Editing a minibinder against a NADAR domain-containing protein

The target is a NADAR domain-containing protein.

Target sequence: MFQHDTLLEKALSFSRFDASHWLSPCVLRPFQLDGHTWPTAEHYLQANLVASAALADKIRQAASGEQAHALGSPWYRRKRKDWKNLRRVLMTRALYTQTMTHPDIKDALLETGDQHIVETSLYDHYWGIARDQRGENILGKVWMGVRDKIRADAGKTPAQSTVKEQRE

Starting binder sequence: QPLSPAERAFLEFQARMRERFEARRRRARAAGGDPAAEEELEEEEEEDEREISAFDDYMLAVAAEGGSELWDFFLYQ

The predicted pose of the binder on its target:
């Protein structure tokens, strides 16, 4: 058998708003970050992009990631200063924290190996590739970055973490 | 399929806000820094913020009563 033909491998695809998919930031997998419990990564992103604390509180209490997005995303919302530079960092913090909180997500992410991850929303040129496939795929890049970070941390000495938990 | 009352209200609100924000932007350029015009524009922005907050409460109430179809509709607008 000669070398494996990697041209037959396919990208792992997901949609941002398909809450049934574990890669979606709307999946209900609660995590704690910045002093709050967040139902989804989308809640965290939207609440931290808006300028109004009152609106951020409404977003945090939304029943779903889709509702959090609908509250925070309208073009007429006043955003935090420099929000376009913050959105990637905020999504990365949320998805990393969620992944580390839920071992099934962590294991699933590591099992993807080096597979390319692509967000396929038809109209989003920032987070996904969009219909014309020219989008930046930032959400896919965030996931691949989280995967790389977790893999790098696994090369360290985890025994000290285990000893710490046994003392209680 | 015809729009629900909530879907129609949402589209109409979006269109109304778009018209107001665009008109206000044009008026601000034409005013050239006139203090009286700037004060009027700021008051209109504050009124818009109050109207937006009231519409947020409406959307949350509709969603709480099982208005999930409104959110799907909104996501693709």
């Amino acid at each position: 058998m000669f070398q494996h033909d990697t041209l037959l491998e396919k990208a792992l695809s997901f949609s941002r708003f398909d809450a049934s998919h574990w890669l979606s930031p709307c999946v209900l997998r609660p995590f704690q970050l910045d002093g709050h419990t967040w139902p989804t990564a989308e809640h965290y992103l939207q609440a931290n992009l808006v300028a109004s604390a009152a609106l951020a509180d409404k977003i945090r209490q939304a029943a779903s990631g889709e509702q959090a997005h609908a509250l925070g995303s309208p073009w007429y919302r006043r955003k935090r200063k420099d929000w376009k530079n913050l959105r990637r960092v905020l999504m990365t913090r949320a998805l990393y924290t969620q992944t580390m909180t839920h071992p099934d997500i962590k294991d699933a992410l590591l099992e993807t190996g080096d597979q390319h991850i692509v967000e396929t929303s038809l109209y989003d040129h920032y987070w996904g590739i969009a219909r014309d496939q020219r989008g930046e795929n930032i959400l896919g890049k965030v996931w691949m970055g989280v995967r790389d970070k977790i893999r790098a941390d696994a090369g360290k000495t985890p025994a000290q973490s285990t000893v710490k938990e046994q003392r209680e | 399929q015809p729009l629900s009352p909530a879907e129609r209200a949402f589209l109409e609100f979006q269109a109304r806000m778009r018209e107001r924000f665009e008109a206000r932007r044009r008026r601000a350029r034409a005013a050239g820094g006139d203090p009286a015009a700037e004060e009027e524009l700021e008051e209109e922005e504050e009124e818009d913020e109050r109207e937006i907050s009231a519409f947020d409460d409406y959307m949350l109430a509709v969603a709480a009563e099982g208005g999930s179809e409104l959110w799907d509709f909104f996501l693709y607008q």

All structures and outcomes here are computed rather than measured, with each effect judged by comparing predicted interfaces.

Q: The binder's L75, in helix 3, rests against the target's F17 and H69. Should the L75I variant bind worse than the parent sequence, our best design so far?

A: No, it is predicted to bind about as well, and the parent sequence stays. The variant's pose is uncertain, so its contacts cannot be read.

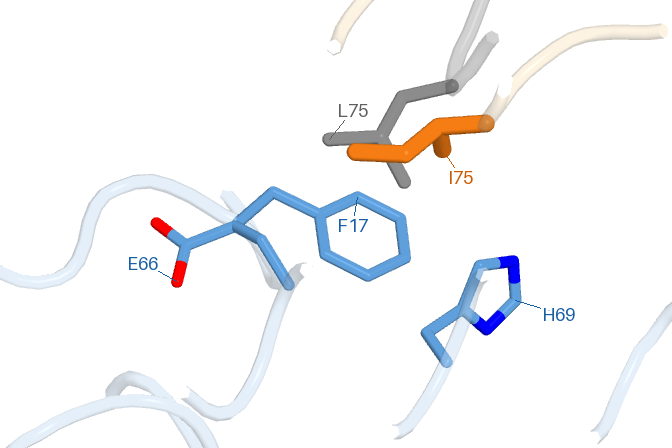
L75I near the target's F17, E66 and H69, with the old side chain in gray, the new one in orange and target residues in blue. These views use one predicted model apiece and draw its polar contacts as dashes; only those that persist from model to model count as bonds in the text.

Q: The binder's W71, also in helix 3, lies against the target's Q67 and A70. Would W71L together with L75I make binding worse or better?

A: Better, by prediction, and both edits are carried forward. The new leucine meets the target's E66 and Q67, and the isoleucine its F17, E66 and H69. Since L75I alone changes little, W71L probably matters, by itself or in combination, perhaps because a smaller side chain lets the helix settle.

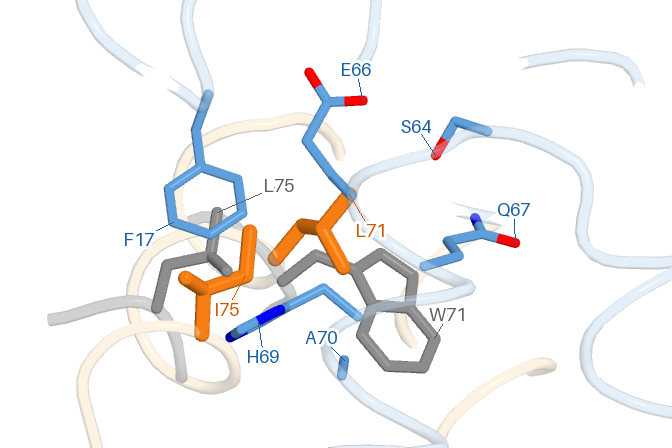
W71L and L75I among the target's F17, E66, Q67, H69 and A70.

Q: In helix 2, the binder's I52 touches the target's Y76. Does I52Q leave affinity intact?

A: No, predicted affinity rises greatly, and the edit is kept. Q52 still touches the target's Y76, while the binder's F21 loses contact with that ring. Glutamine may suit this spot because it can lie along a ring while offering a polar tip near the target's R77.

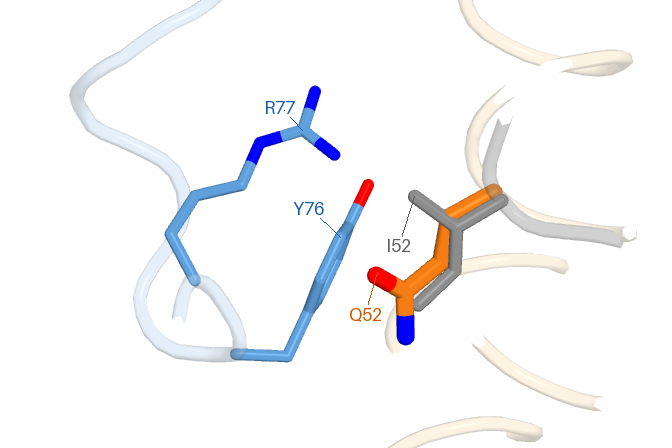
I52Q beside the target's Y76 and R77.

Q: The binder's F21, in helix 1, leans on the target's W75, and its F74, in helix 3, grazes the target's A70. Should F21M with F74L bind worse than the parent sequence?

A: No, it is expected to bind better, and both edits stay. M21 reaches the target's W75 and Y76, and L74 sits against its A70. Flexible methionine and smaller leucine may fit more closely than phenyl rings, though neither edit can be credited alone.

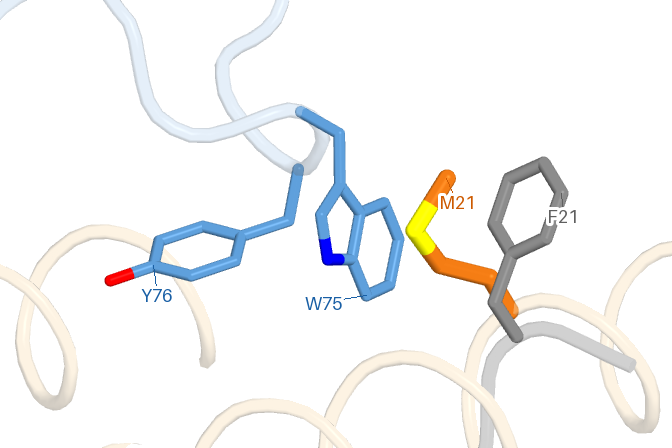
F21M beside the target's W75 and Y76.

Q: The binder's A63, in helix 2, has no lasting contact with the target. Would A63I make binding worse or better?

A: Better, in the prediction, and it joins the parent sequence. I63 lies against the target's Q67, which the binder's L60 stops touching. The larger hydrophobic side chain plausibly fills space that alanine leaves open.

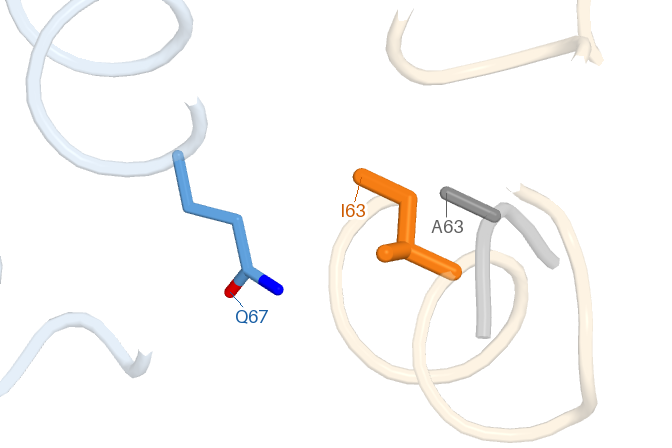
A63I beside the target's Q67.

Q: The binder's M17, in helix 1, touches the target's Y76. Its D56, in helix 2, touches the target's L71 and forms a salt bridge with R77 there. Do M17F and D56E together leave affinity intact?

A: No, computed affinity drops sharply, and neither is kept. The new phenylalanine only brushes the target's W75, and the binder's I63 leaves the target's Q67. E56 keeps the old partners and adds a salt bridge to the target's K58. Lost packing may outweigh that bridge, but the two effects cannot be separated.

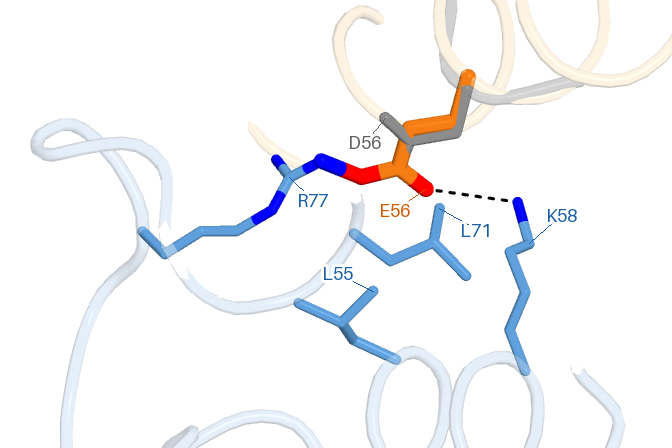
D56E among the target's L55, K58, L71 and R77.

Q: The binder's M17 and I63 rest on the target's Y76 and Q67, respectively. Should M17Y with I63A bind worse than the parent sequence?

A: Yes, far worse by prediction, so the pair is dropped. Y17 touches the target's W75 and Y76, while A63 hardly reaches the target's Q67 and the binder's L60 returns to it. Undoing the earlier gain at position 63 probably costs something, and tyrosine's share is unclear.

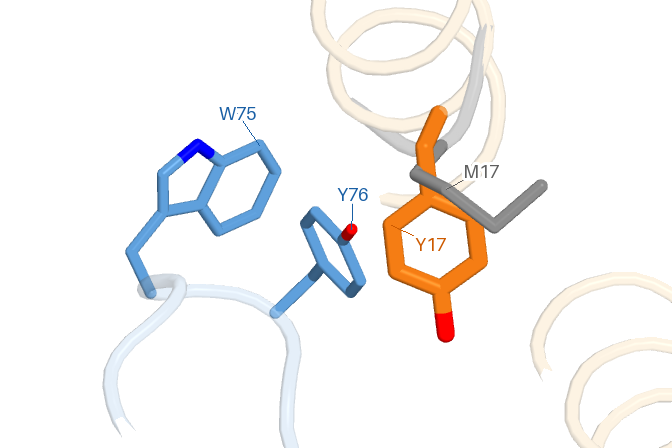
M17Y beside the target's W75 and Y76.

Q: The binder's L71 sits against the target's E66 and Q67. Would L71F make binding worse or better?

A: Much worse, as modelled, and leucine stays. F71 contacts the target's F17, E66 and H69, while the binder's I63, L74 and I75 lose the target's Q67, A70 and E66, respectively. A bulky ring here seems to unseat its neighbours, which fits the gain when tryptophan is replaced.

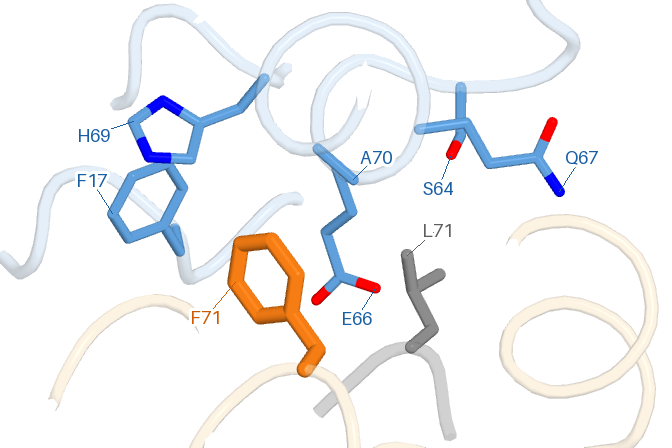
L71F among the target's F17, E66, Q67, H69 and A70.

Q: The binder's S68, in helix 3, makes no consistent contact with the target. Does S68P leave affinity intact?

A: Yes, predicted affinity is about the same, and the parent sequence stands. Proline also finds no steady partner, which may explain the tolerance. The binder's I63 loses the target's Q67 at no evident cost, so that contact alone cannot explain isoleucine's value.

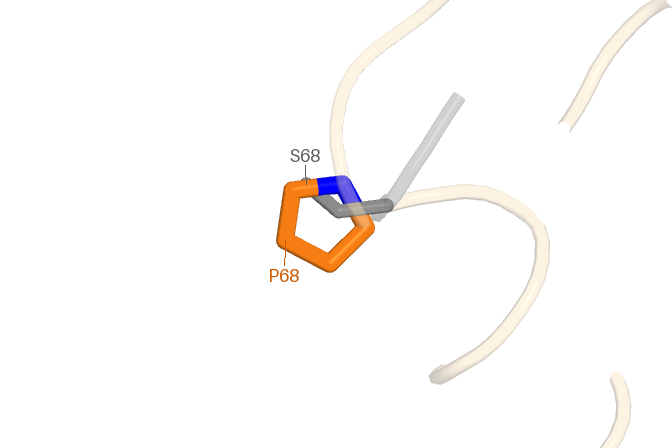
S68P, with no target residue close enough to be drawn.

Q: The binder's S53, in helix 2, hydrogen-bonds with the target's K58, including through the backbone. Should S53K bind worse than the parent sequence?

A: Yes, it is predicted to bind far worse, and serine stays. No reliable pose emerges, but placing a positive charge beside the target's lysine is a plausible cause.

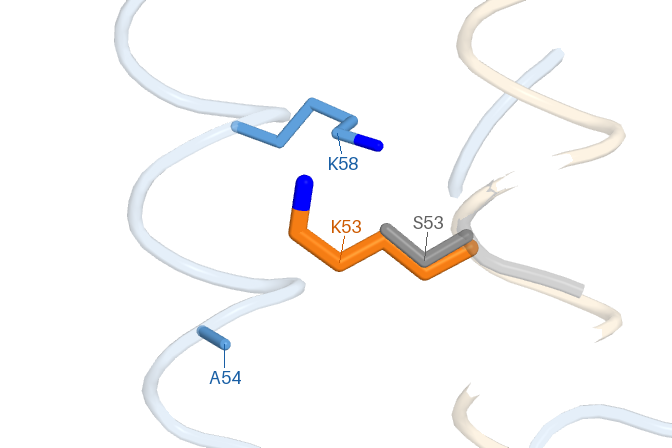
S53K near the target's A54 and K58, with the variant laid onto the earlier design's pose.

Q: The binder's I63 lies along the target's Q67. Would I63T make binding worse or better?

A: Far worse, as computed, so isoleucine remains. T63 hydrogen-bonds to the target's Q67, which the binder's L60 now touches too, and the binder's Q14 loses its packing against the target's W75. A hydrogen bond apparently cannot replace the hydrophobic bulk that both threonine and alanine lack.

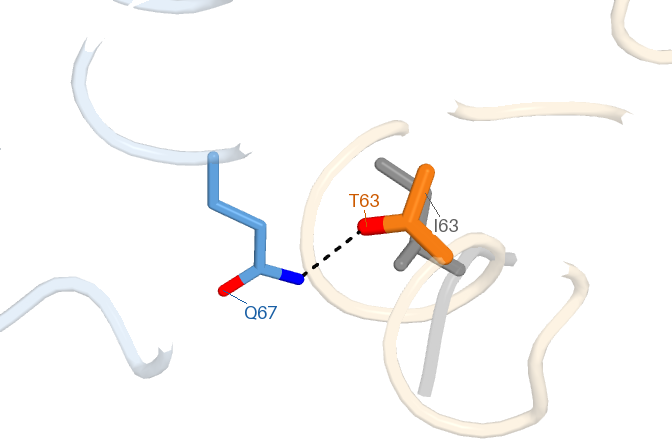
I63T beside the target's Q67.

Q: In helix 1, the binder's R18 lies against the target's W75. Does R18V leave affinity intact?

A: Yes, modelled affinity holds, and the parent sequence is unchanged. V18 touches the target's W75 and Y76, and the binder's F10 reaches the target's P74. The binder's Q14 moves its hydrogen bond to the backbone of the target's W75, while the binder's M21 and I63 lose the target's W75 and Q67, respectively. Gains and losses seem to cancel.

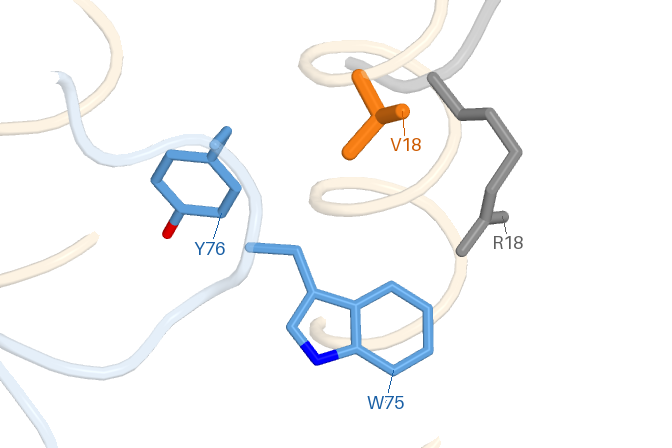
R18V beside the target's W75 and Y76.

Q: The binder's Q14, in helix 1, touches the target's W75 and Y76 and hydrogen-bonds to the tryptophan. The binder's own Y76, in helix 3, skims the target's F17. Should Q14F with Y76P bind worse than the parent sequence?

A: Yes, much worse by prediction, and both are discarded. F14 retains only packing with the target's W75, and P76 grazes its Y123. The binder's Q77 gains hydrogen bonds to the target's S15 and L122. Losing the hydrogen bond at position 14 may hurt, as may proline in a helix, but neither is isolated.

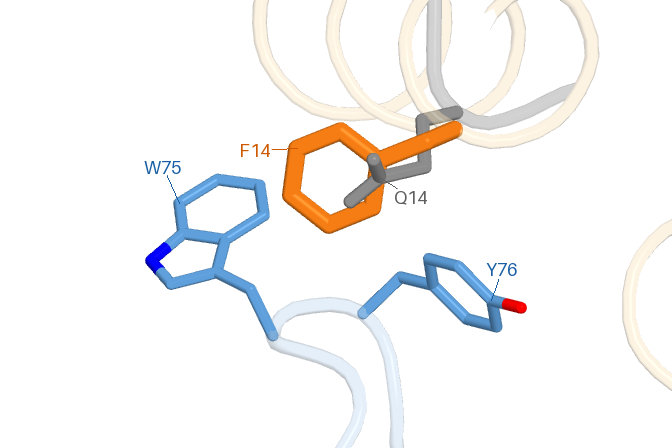
Q14F beside the target's W75 and Y76.

Q: Return to the binder's S53 and its hydrogen bonds with the target's K58. Would S53D make binding worse or better?

A: Neither, as predicted, so serine stays. D53 keeps the backbone hydrogen bond and forms a salt bridge with that lysine. The cost of drawing aspartate out of water may offset the added attraction.

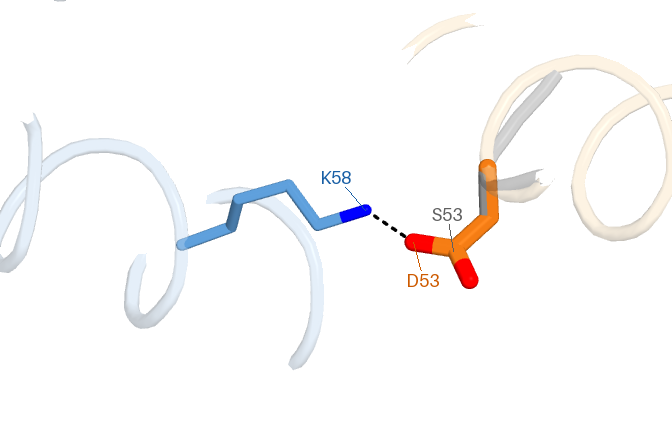
S53D beside the target's K58.

Q: The binder's F13, in helix 1, presses against the target's Y76. Does F13M leave affinity intact?

A: No, expected affinity falls steeply, and phenylalanine is retained. The pose is too uncertain to show why, though methionine may be a poor substitute for ring-to-ring packing.

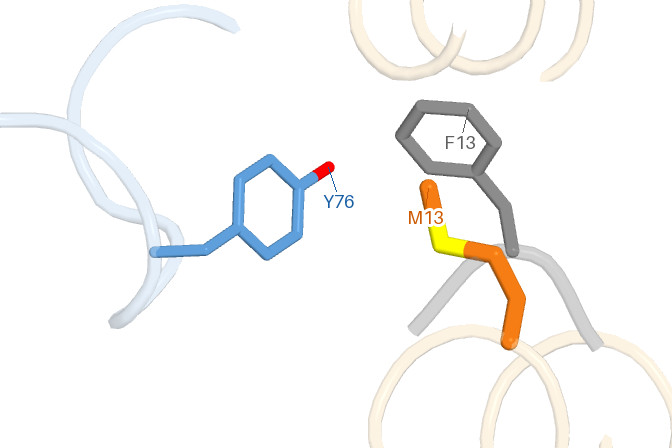
F13M near the target's Y76.

Q: The binder's D56 meets the target's L71 and R77, and the binder's I63 meets the target's Q67. Should D56E with I63H bind worse than the parent sequence?

A: Yes, the prediction is far worse, and neither edit is adopted. There is no dependable pose to explain it. Both trials containing D56E fare badly, but each includes another edit that could be responsible.

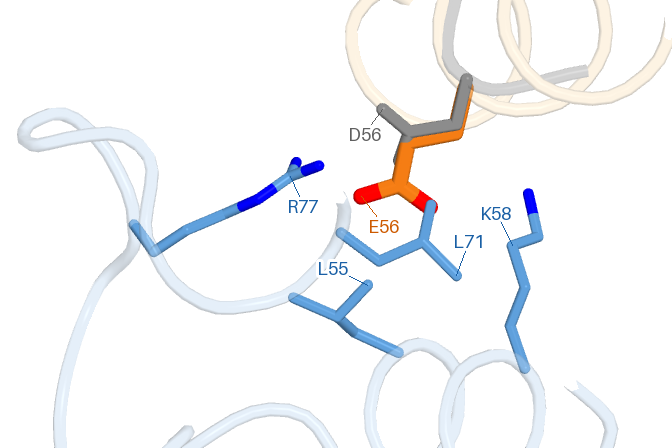
D56E near the target's L55, K58, L71 and R77, with the variant laid onto the earlier design's pose.

Q: The binder's F13 touches the target's Y76, and the binder's I75 touches the target's F17, E66 and H69. Would F13V with I75M make binding worse or better?

A: Much worse, as modelled, and the parent sequence stands. M75 keeps those partners and adds a backbone hydrogen bond to the target's H69, but V13 has no steady partner. The pose shifts: the binder's F55 and D56 meet the target's Y76, while the binder's Q14 lets go of the target's W75 and the binder's E49 loses a salt bridge to the target's R78. Given F13M, the missing ring is the likelier cause, though I75M may contribute.

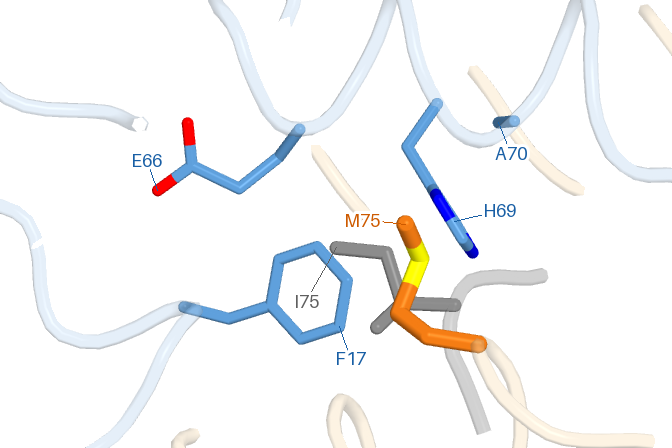
I75M among the target's F17, E66, H69 and A70.

Q: In helix 2, the binder's E45 only brushes the target's R78, while the binder's D57 forms a salt bridge with the target's K58. Do E45D and D57N together leave affinity intact?

A: No, predicted affinity drops greatly, and both are set aside. The binder shifts, neither new residue holds a contact, and its I63 leaves the target's Q67. Removing the charge that pairs with the target's K58 is a plausible cause, but neither edit is tested alone.

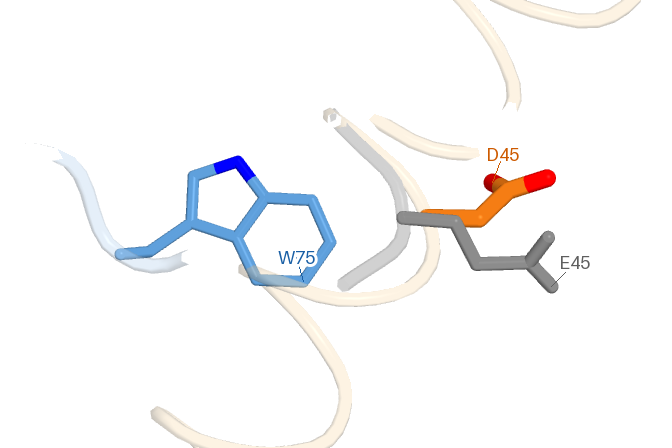
E45D with the target's W75, the old binder being laid onto the new pose.

The best design overall carries F21M, I52Q, A63I, W71L, F74L and L75I. It is predicted to bind far better than the start, and its interface is modelled with confidence.

Final binder sequence: QPLSPAERAFLEFQARMRERMEARRRRARAAGGDPAAEEELEEEEEEDEREQSAFDDYMLAVIAEGGSELLDFLIYQ

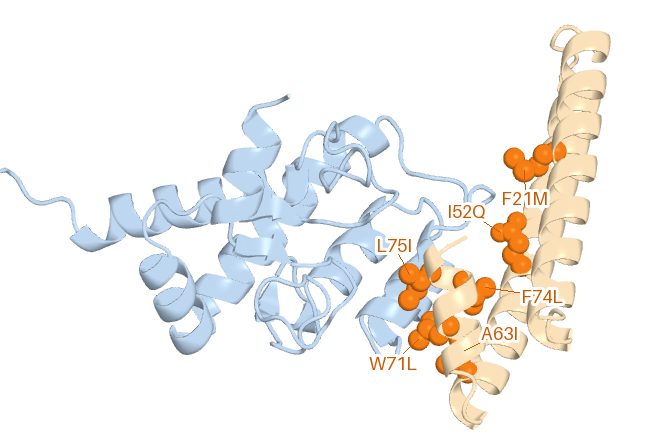
The final complex, with the target in pale blue, the binder in pale orange and side chains that differ from the start as orange spheres.

Around the target's loop residues W75 and Y76, the predictions favor a helix 1 face made of the binder's F13, Q14, M17, R18 and M21. That suggests an aromatic ring at 13, a hydrogen-bonding side chain at 14 and flexible hydrophobic ones at 17 and 21, though the last three positions are tested only in paired edits. Position 18 also accepts valine.

On helix 2, they favor acidic and polar partners for the target's basic residues. The binder's E49, D56 and D57 pair with the target's R78, R77 and K58, respectively. The binder's Q52 touches the target's Y76 and, in the final design, hydrogen-bonds to the target's R77, and position 53 takes serine or aspartate. Further along, aliphatic side chains are favored: the binder's L60 and I63 rest on the target's L71 and Q67, while the binder's L71, L74 and I75 in helix 3 cover the target's F17, E66, Q67, H69 and A70.

In the binder, the predictions disfavor losing the ring at 13, lysine at 53, alanine or threonine at 63, and a large aromatic at 71. Less certainly, they argue against lengthening D56 or neutralizing D57. Throughout, they favor preserving a close fit over adding a hydrogen bond or salt bridge at its expense.